The target was a BRCT domain-containing protein from Agaricomycetes fungi, possibly just one domain of it. Its site combined a leucine-bearing helix with nearby strands and a polar, arginine-rich loop.

Target sequence: MSSEKGKEKAHSPSSAQHLSLSSGAPQTHPCFAHDVDLTSAMQPQRRVPLVHGDTFVCTGGVDVPRLLRASRASLLDKASLLGANVLVDESWTCTIRQPKMRRDGTYRVQVRYNASASRSNTTPDPQRPVALDKAKSVPGLMTILQREEFNP

Starting binder: QEEKEAEKESEDEREEFEFHKRAFLNLLRNYEEMKRKYKSGSMSEEEFRKALKDFKKLFRQFLAGASPEIIKFAAKELKKREKKSQ

Here is the predicted structure of the unmutated complex.
Amino acid sequence: MSSEKGKEKAHSPSSAQHLSLSSGAPQTHPCFAHDVDLTSAMQPQRRVPLVHGDTFVCTGGVDVPRLLRASRASLLDKASLLGANVLVDESWTCTIRQPKMRRDGTYRVQVRYNASASRSNTTPDPQRPVALDKAKSVPGLMTILQREEFNP
Amino acid sequence: QEEKEAEKESEDEREEFEFHKRAFLNLLRNYEEMKRKYKSGSMSEEEFRKALKDFKKLFRQFLAGASPEIIKFAAKELKKREKKSQ
């Protein structure tokens, strides 16, 4: 019956099979708002831009805030090798893909976290990702099977 | 007193240089520590290759944002340390 061709050809990917998330424009945690060393227009050059990328293989679900926290922690570790102790100008992207092998329930998640390494003598880094309100998870109890850094 | 802004801008340039100089020196310290761990046997060859790969990526990110003055400082420092190790 040719009348249903258009409906059957609409096999577009569902949100559960592919999801792209972004924090948007770079942002700095509000706790730094009164830190002259970090937010002054006269001090923008005291920042070293860095990026960290992770590929996670997960089952059960995808807890995006938890994965973002892990990637941010690794970026802060890189910053510490430069003598920095805080991250500013933060942004991230997260893609979630579920392969066609439906029976294993495996998710492949790619996180890219950008920030600038900087230093504050007064304000500790909050150790928390920005824009968690934009982090949409896949429901379920996540188990991380694999984590591998990639070169973004 | 007509150029108080010029003195402030000069101070800001010096602070920027010192911040990035310190960052470079910290990278070098961490590289030397990685080499020491490998030579002492605390780190396998495979672990060292991965650590070196990660270090090179971080170093490239640093240099991409570095000023010409910092690049000159880094080159001079590396040359000095190479001669000392000979």

The binder's first helix ran from the target's Gln45–Val48 stretch to its Leu81 and Leu82, while the second met Leu50, Val51, Lys78, Leu81 and Asn151. Every structure described here, and every gain, loss or tie, was computed rather than measured. Each mutant was built from and compared with the incumbent, the best design up to that point, and all substitutions were in the binder.

The first mutant combined glutamate 15 to threonine, alanine 23 to asparagine, aspartate 54 to proline and leucine 58 to tyrosine. Predicted affinity fell sharply, and the model could not place the binder reliably. Proline may have disrupted the second helix, or tyrosine may have crowded the target's Lys78 and Leu81, but no single substitution could be blamed.

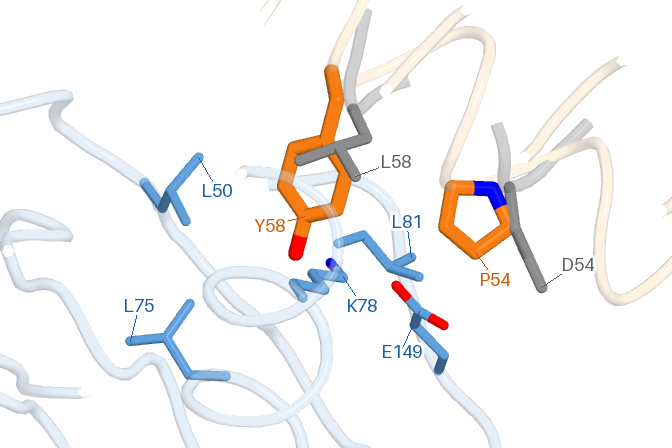
Leucine 58 to tyrosine and aspartate 54 to proline, overlaid on the earlier pose near target Lys78, Leu81 and Glu149, with old side chains gray, new ones orange and target residues blue. The close-ups each come from a single predicted structure, whose polar contacts are dashed; the text follows the consensus of the predictions, so the two can differ.

Aspartate 12 to asparagine, alanine 23 to serine, leucine 27 to phenylalanine and glutamine 61 to serine together made computed binding much weaker. No dependable complex emerged. Ala23 and Leu27 had rested on the target's Leu82, and Gln61 had hydrogen-bonded to its Val51 backbone, so both helices were disturbed at once.

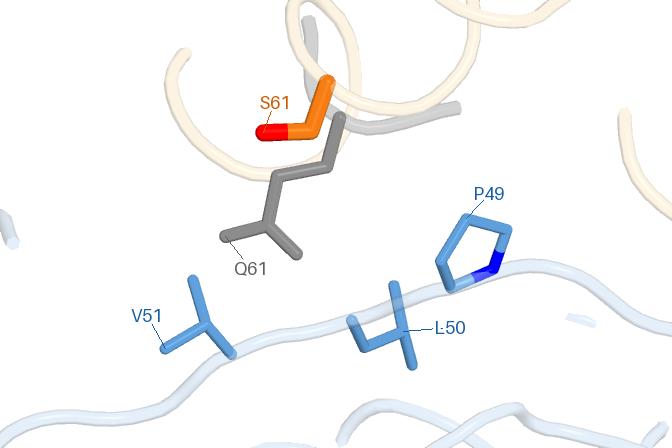
Glutamine 61 to serine, overlaid on the earlier pose beside target Pro49, Leu50 and Val51.

With alanine 23 to serine alone, predicted affinity rose. Serine only grazed the target's Val48 and Leu82, but the binder's Phe55 now met Leu81 and its Phe62 met Val48. The benefit may have come from the helices settling differently against these hydrophobic residues. This mutant became the incumbent.

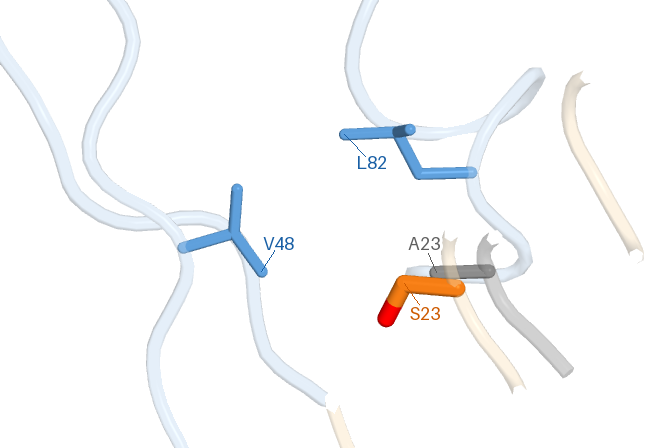
Alanine 23 to serine, with target Val48 and Leu82.

Changing histidine 20 to leucine left computed binding about level. Histidine's hydrogen bond to the target's Arg47 backbone was lost, and leucine made only glancing contacts. A new salt bridge from binder Lys57 to target Glu149 perhaps compensated. The incumbent stayed.

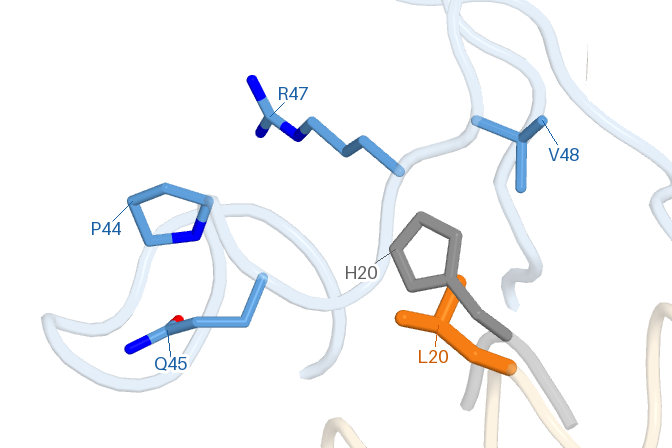
Histidine 20 to leucine, beside target Gln45, Arg47 and Val48.

Leucine 58 to methionine was expected to give a far weaker binder. Leucine had fitted against the target's Lys78 and Leu81, whereas the mutant had no trustworthy docked position. Both side chains are hydrophobic, which suggested that shape mattered here and that a longer, unbranched chain fitted poorly.

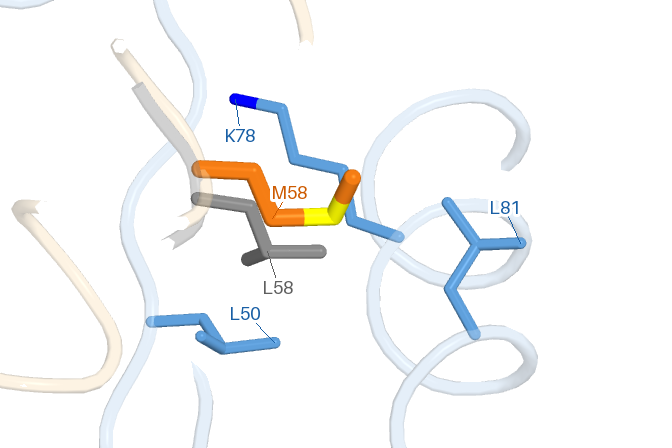
Leucine 58 to methionine, near target Leu50, Lys78 and Leu81.

Computed binding also went down steeply with phenylalanine 19 to proline. The ring had lain against the target's Arg46, and the mutant's placement was uncertain. Proline removed that broad surface and, lacking a backbone hydrogen to donate, probably strained the first helix too.

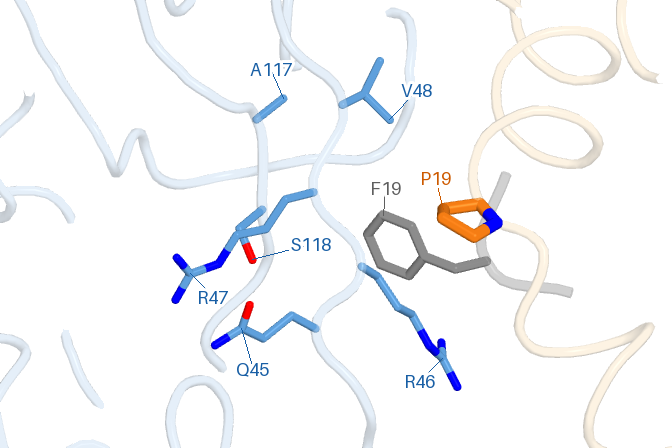
Phenylalanine 19 to proline, near target Arg46, Val48 and Ser118.

Glutamate 16 to aspartate made little difference to predicted affinity. The shorter acid still touched the target's Gln45 and added a hydrogen bond to the Arg46 backbone, while binder Phe19 reached Ser118. These extra contacts brought no clear advantage, and the substitution was not kept.

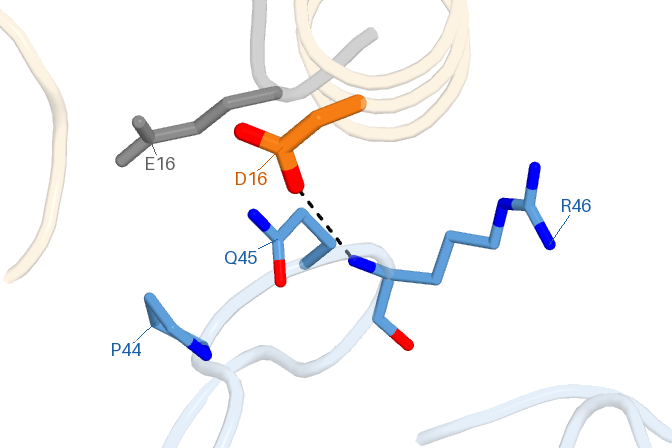
Glutamate 16 to aspartate, beside target Pro44, Gln45 and Arg46.

For glutamine 61 to methionine, predicted binding was weaker. Methionine lay against the target's Leu50, Val51 and Lys78 but could not reproduce glutamine's hydrogen bond to the Val51 backbone. Elsewhere, binder Glu15 lost its salt bridge to Arg46, and Leu27 and Phe55 lost interactions with Leu81. The amide had probably helped hold the binder in register.

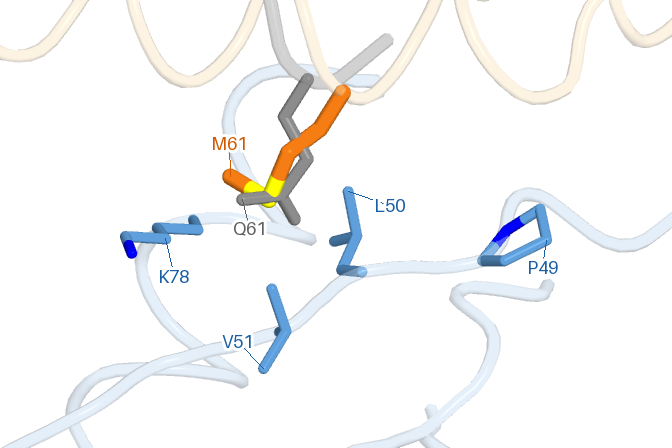
Glutamine 61 to methionine, with target Leu50, Val51 and Lys78.

Glutamate 16 to glutamine raised predicted affinity. The side chain rested on the target's Gln45 as before, while binder His20 gained contact with Val48 and Phe62 with Leu82. Since aspartate had changed little, a neutral amide may have suited this spot better than either acid. The mutant took over as incumbent, with Ser23 and Gln16.

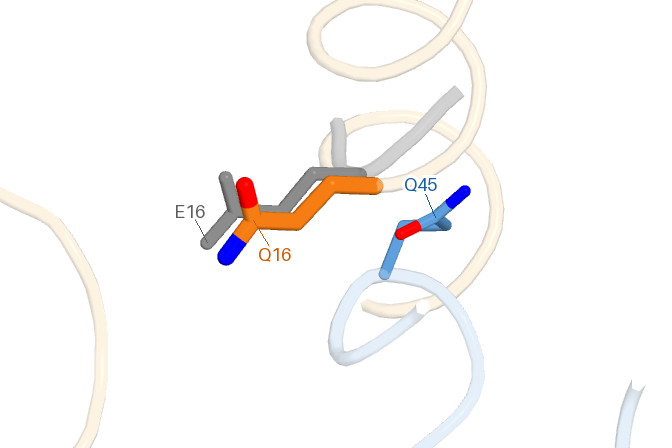
Glutamate 16 to glutamine, next to target Gln45.

When serine 23 went to phenylalanine, computed binding went down. The ring reached widely, touching the target's Val48, Leu82 through Ala84, and Ala117 through Arg119. However, the binder lost contacts from Asp12 to Gln45 and Phe19 to Val48, along with the Glu15–Arg46 salt bridge. The added bulk seemed to shift the first helix away from its other partners.

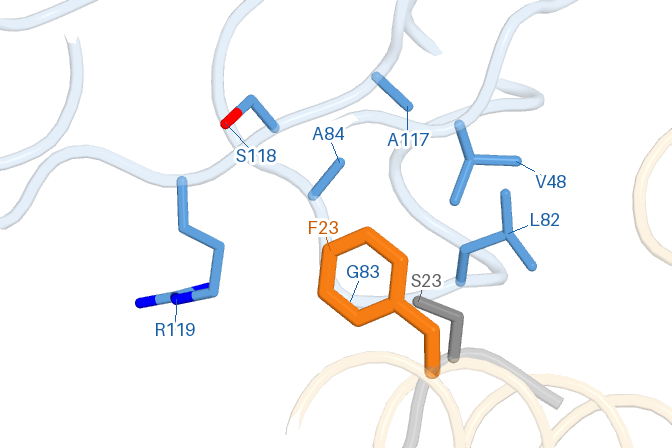
Serine 23 to phenylalanine, among target Val48, Leu82, Gly83 and Ser118.

Predicted affinity held roughly steady with lysine 57 to aspartate. Both residues touched the target's Asn151, but aspartate also formed a salt bridge with Lys78 and sat near the negative Glu149. Attraction and repulsion may have cancelled, and the incumbent was unchanged.

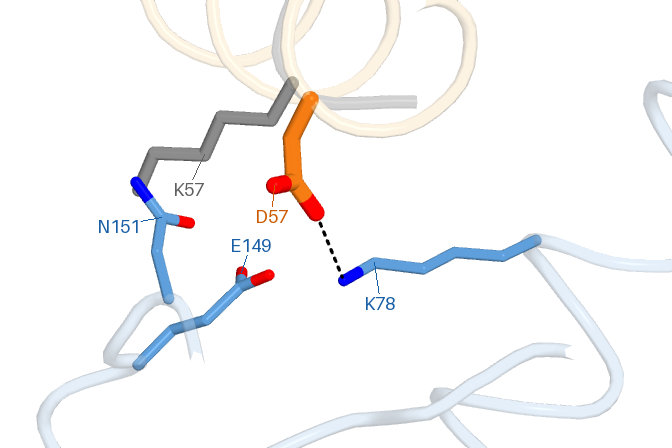
Lysine 57 to aspartate, with target Lys78, Glu149 and Asn151.

A mutant joining phenylalanine 17 to leucine, lysine 57 to aspartate, leucine 58 to valine and alanine 66 to methionine was expected to be a stronger binder. Val58 kept leucine's contacts with the target's Lys78 and Leu81 and added Leu82. Met66, in a binder loop, reached Val48, which alanine had not steadily touched. Asp57 again paired with Lys78, and position 17 remained off the interface. Because Asp57 had been neutral alone, the new hydrophobic contacts were a plausible explanation, though their effects were not separated. All four substitutions passed into the new incumbent.

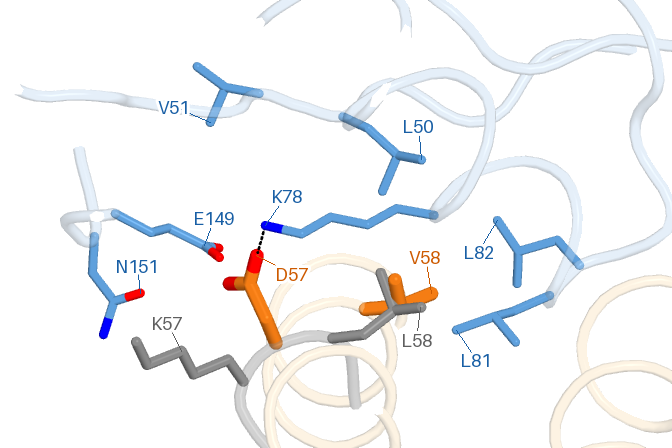
Leucine 58 to valine and lysine 57 to aspartate, near target Lys78, Leu81, Leu82 and Glu149.

Phenylalanine 19 to asparagine weakened predicted binding. The ring had covered the target's Arg46 and Arg47, but asparagine made no lasting contact. Binder Asp12 also let go of Gln45, and Glu15 of Arg46. Together with the proline result, this suggested that a large, flat side chain steadied the helix against the arginine-rich loop.

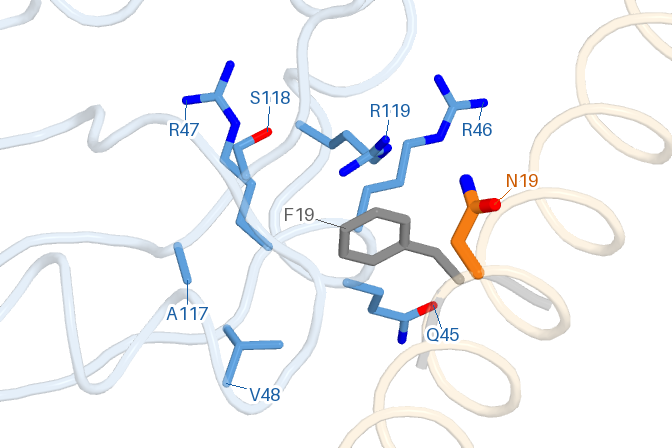
Phenylalanine 19 to asparagine, near target Gln45, Arg46 and Arg47.

After phenylalanine 55 to isoleucine, computed binding was essentially unchanged. Isoleucine sat against the target's Leu81, which phenylalanine had only brushed in the incumbent. Either hydrophobic residue appeared acceptable, and Phe55 was retained.

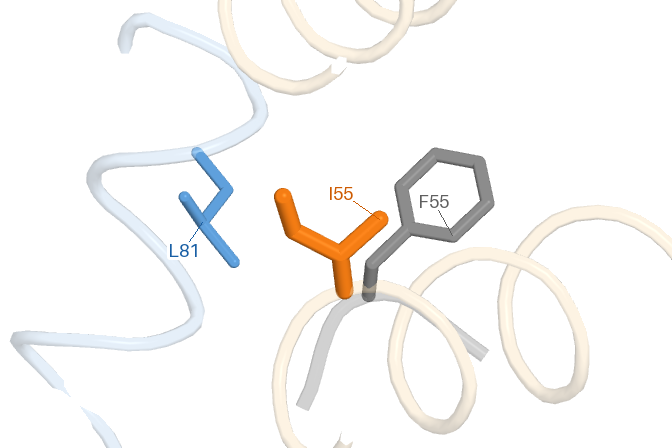
Phenylalanine 55 to isoleucine, beside target Leu81.

Leucine 52 to methionine had no appreciable effect on predicted affinity either. Neither side chain made steady contact with the target, which probably explained the tolerance. The incumbent kept its leucine.

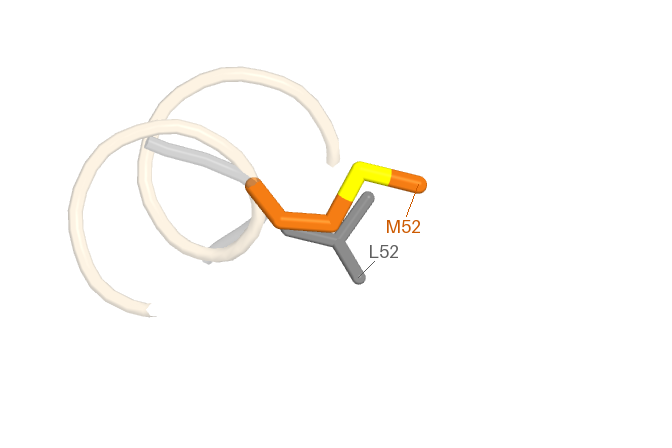
Leucine 52 to methionine, with no target residue close enough to draw.

Combining aspartate 12 to glycine, aspartate 54 to valine, alanine 64 to glycine and lysine 84 to glutamate left computed binding about where it was. Val54 still touched the target's Lys78 and removed a negative charge near Glu149, but Gly12 gave up the hydrogen bond to Gln45. Positions 64 and 84 stayed clear of the target. Gains and losses may have offset each other, and none of these substitutions was carried forward.

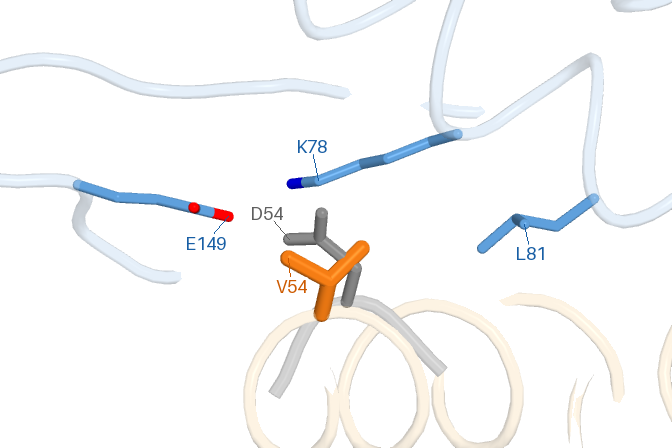
Aspartate 54 to valine, with target Lys78, Leu81 and Glu149.

With serine 23 to tyrosine, phenylalanine 55 to isoleucine, arginine 60 to glutamine and glutamine 61 to phenylalanine, predicted affinity dropped heavily. The model found no convincing arrangement for the pair. Earlier mutants made Tyr23 and Phe61 the likeliest suspects, one adding bulk beside the target's Leu82 and the other removing the hydrogen bond to Val51, but neither was tested alone.

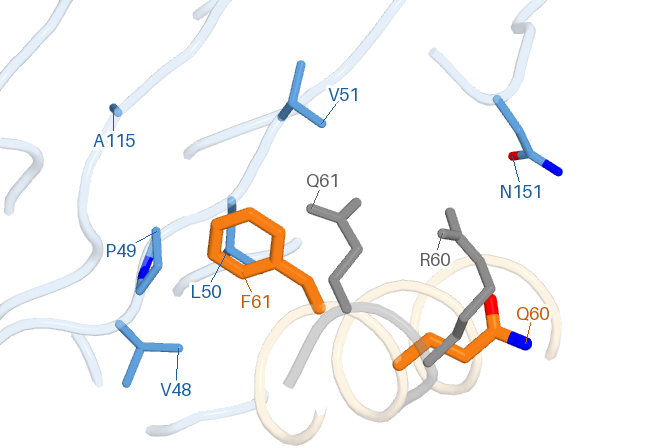
Glutamine 61 to phenylalanine and arginine 60 to glutamine, overlaid on the earlier pose near target Leu50, Val51 and Asn151.

The best design overall carried Gln16, Leu17, Ser23, Asp57, Val58 and Met66. Its interface was modelled with confidence, and its predicted binding was far stronger than that of the starting design.

Final binder: QEEKEAEKESEDEREQLEFHKRSFLNLLRNYEEMKRKYKSGSMSEEEFRKALKDFKDVFRQFLAGMSPEIIKFAAKELKKREKKSQ

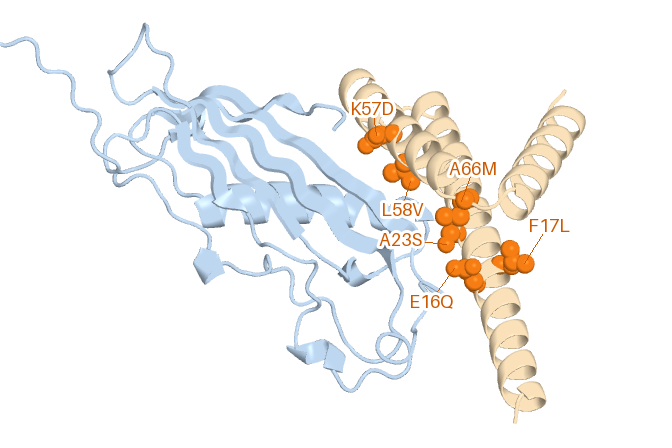
The final complex, with the target pale blue, the binder pale orange and side chains that differ from the start as orange spheres.

Against this target, the predictions favored hydrophobic cover for Val48, Leu81 and Leu82, supplied by binder Leu27, Val58, Phe62 and Met66. Size and shape mattered within that patch: position 23 did best with a small serine, and position 58 with a branched aliphatic side chain. Along the target's Gln45–Arg47 loop, they favored an aromatic ring at binder position 19 and a neutral amide at 16, with Glu15 pairing with Arg46. Glutamine was preferred at 61, where it hydrogen-bonded to the target's Val51 backbone. Binder Asn26 and Asn30 made similar bonds to Leu82 and Leu81, though neither was varied.

The predictions argued against a bulky ring at 23, methionine at 58 or 61, and proline or a small polar residue at 19. Changing the binder's charge between the target's oppositely charged Lys78 and Glu149 offered little by itself, and extra contacts at one position were a poor trade when established ones were lost elsewhere.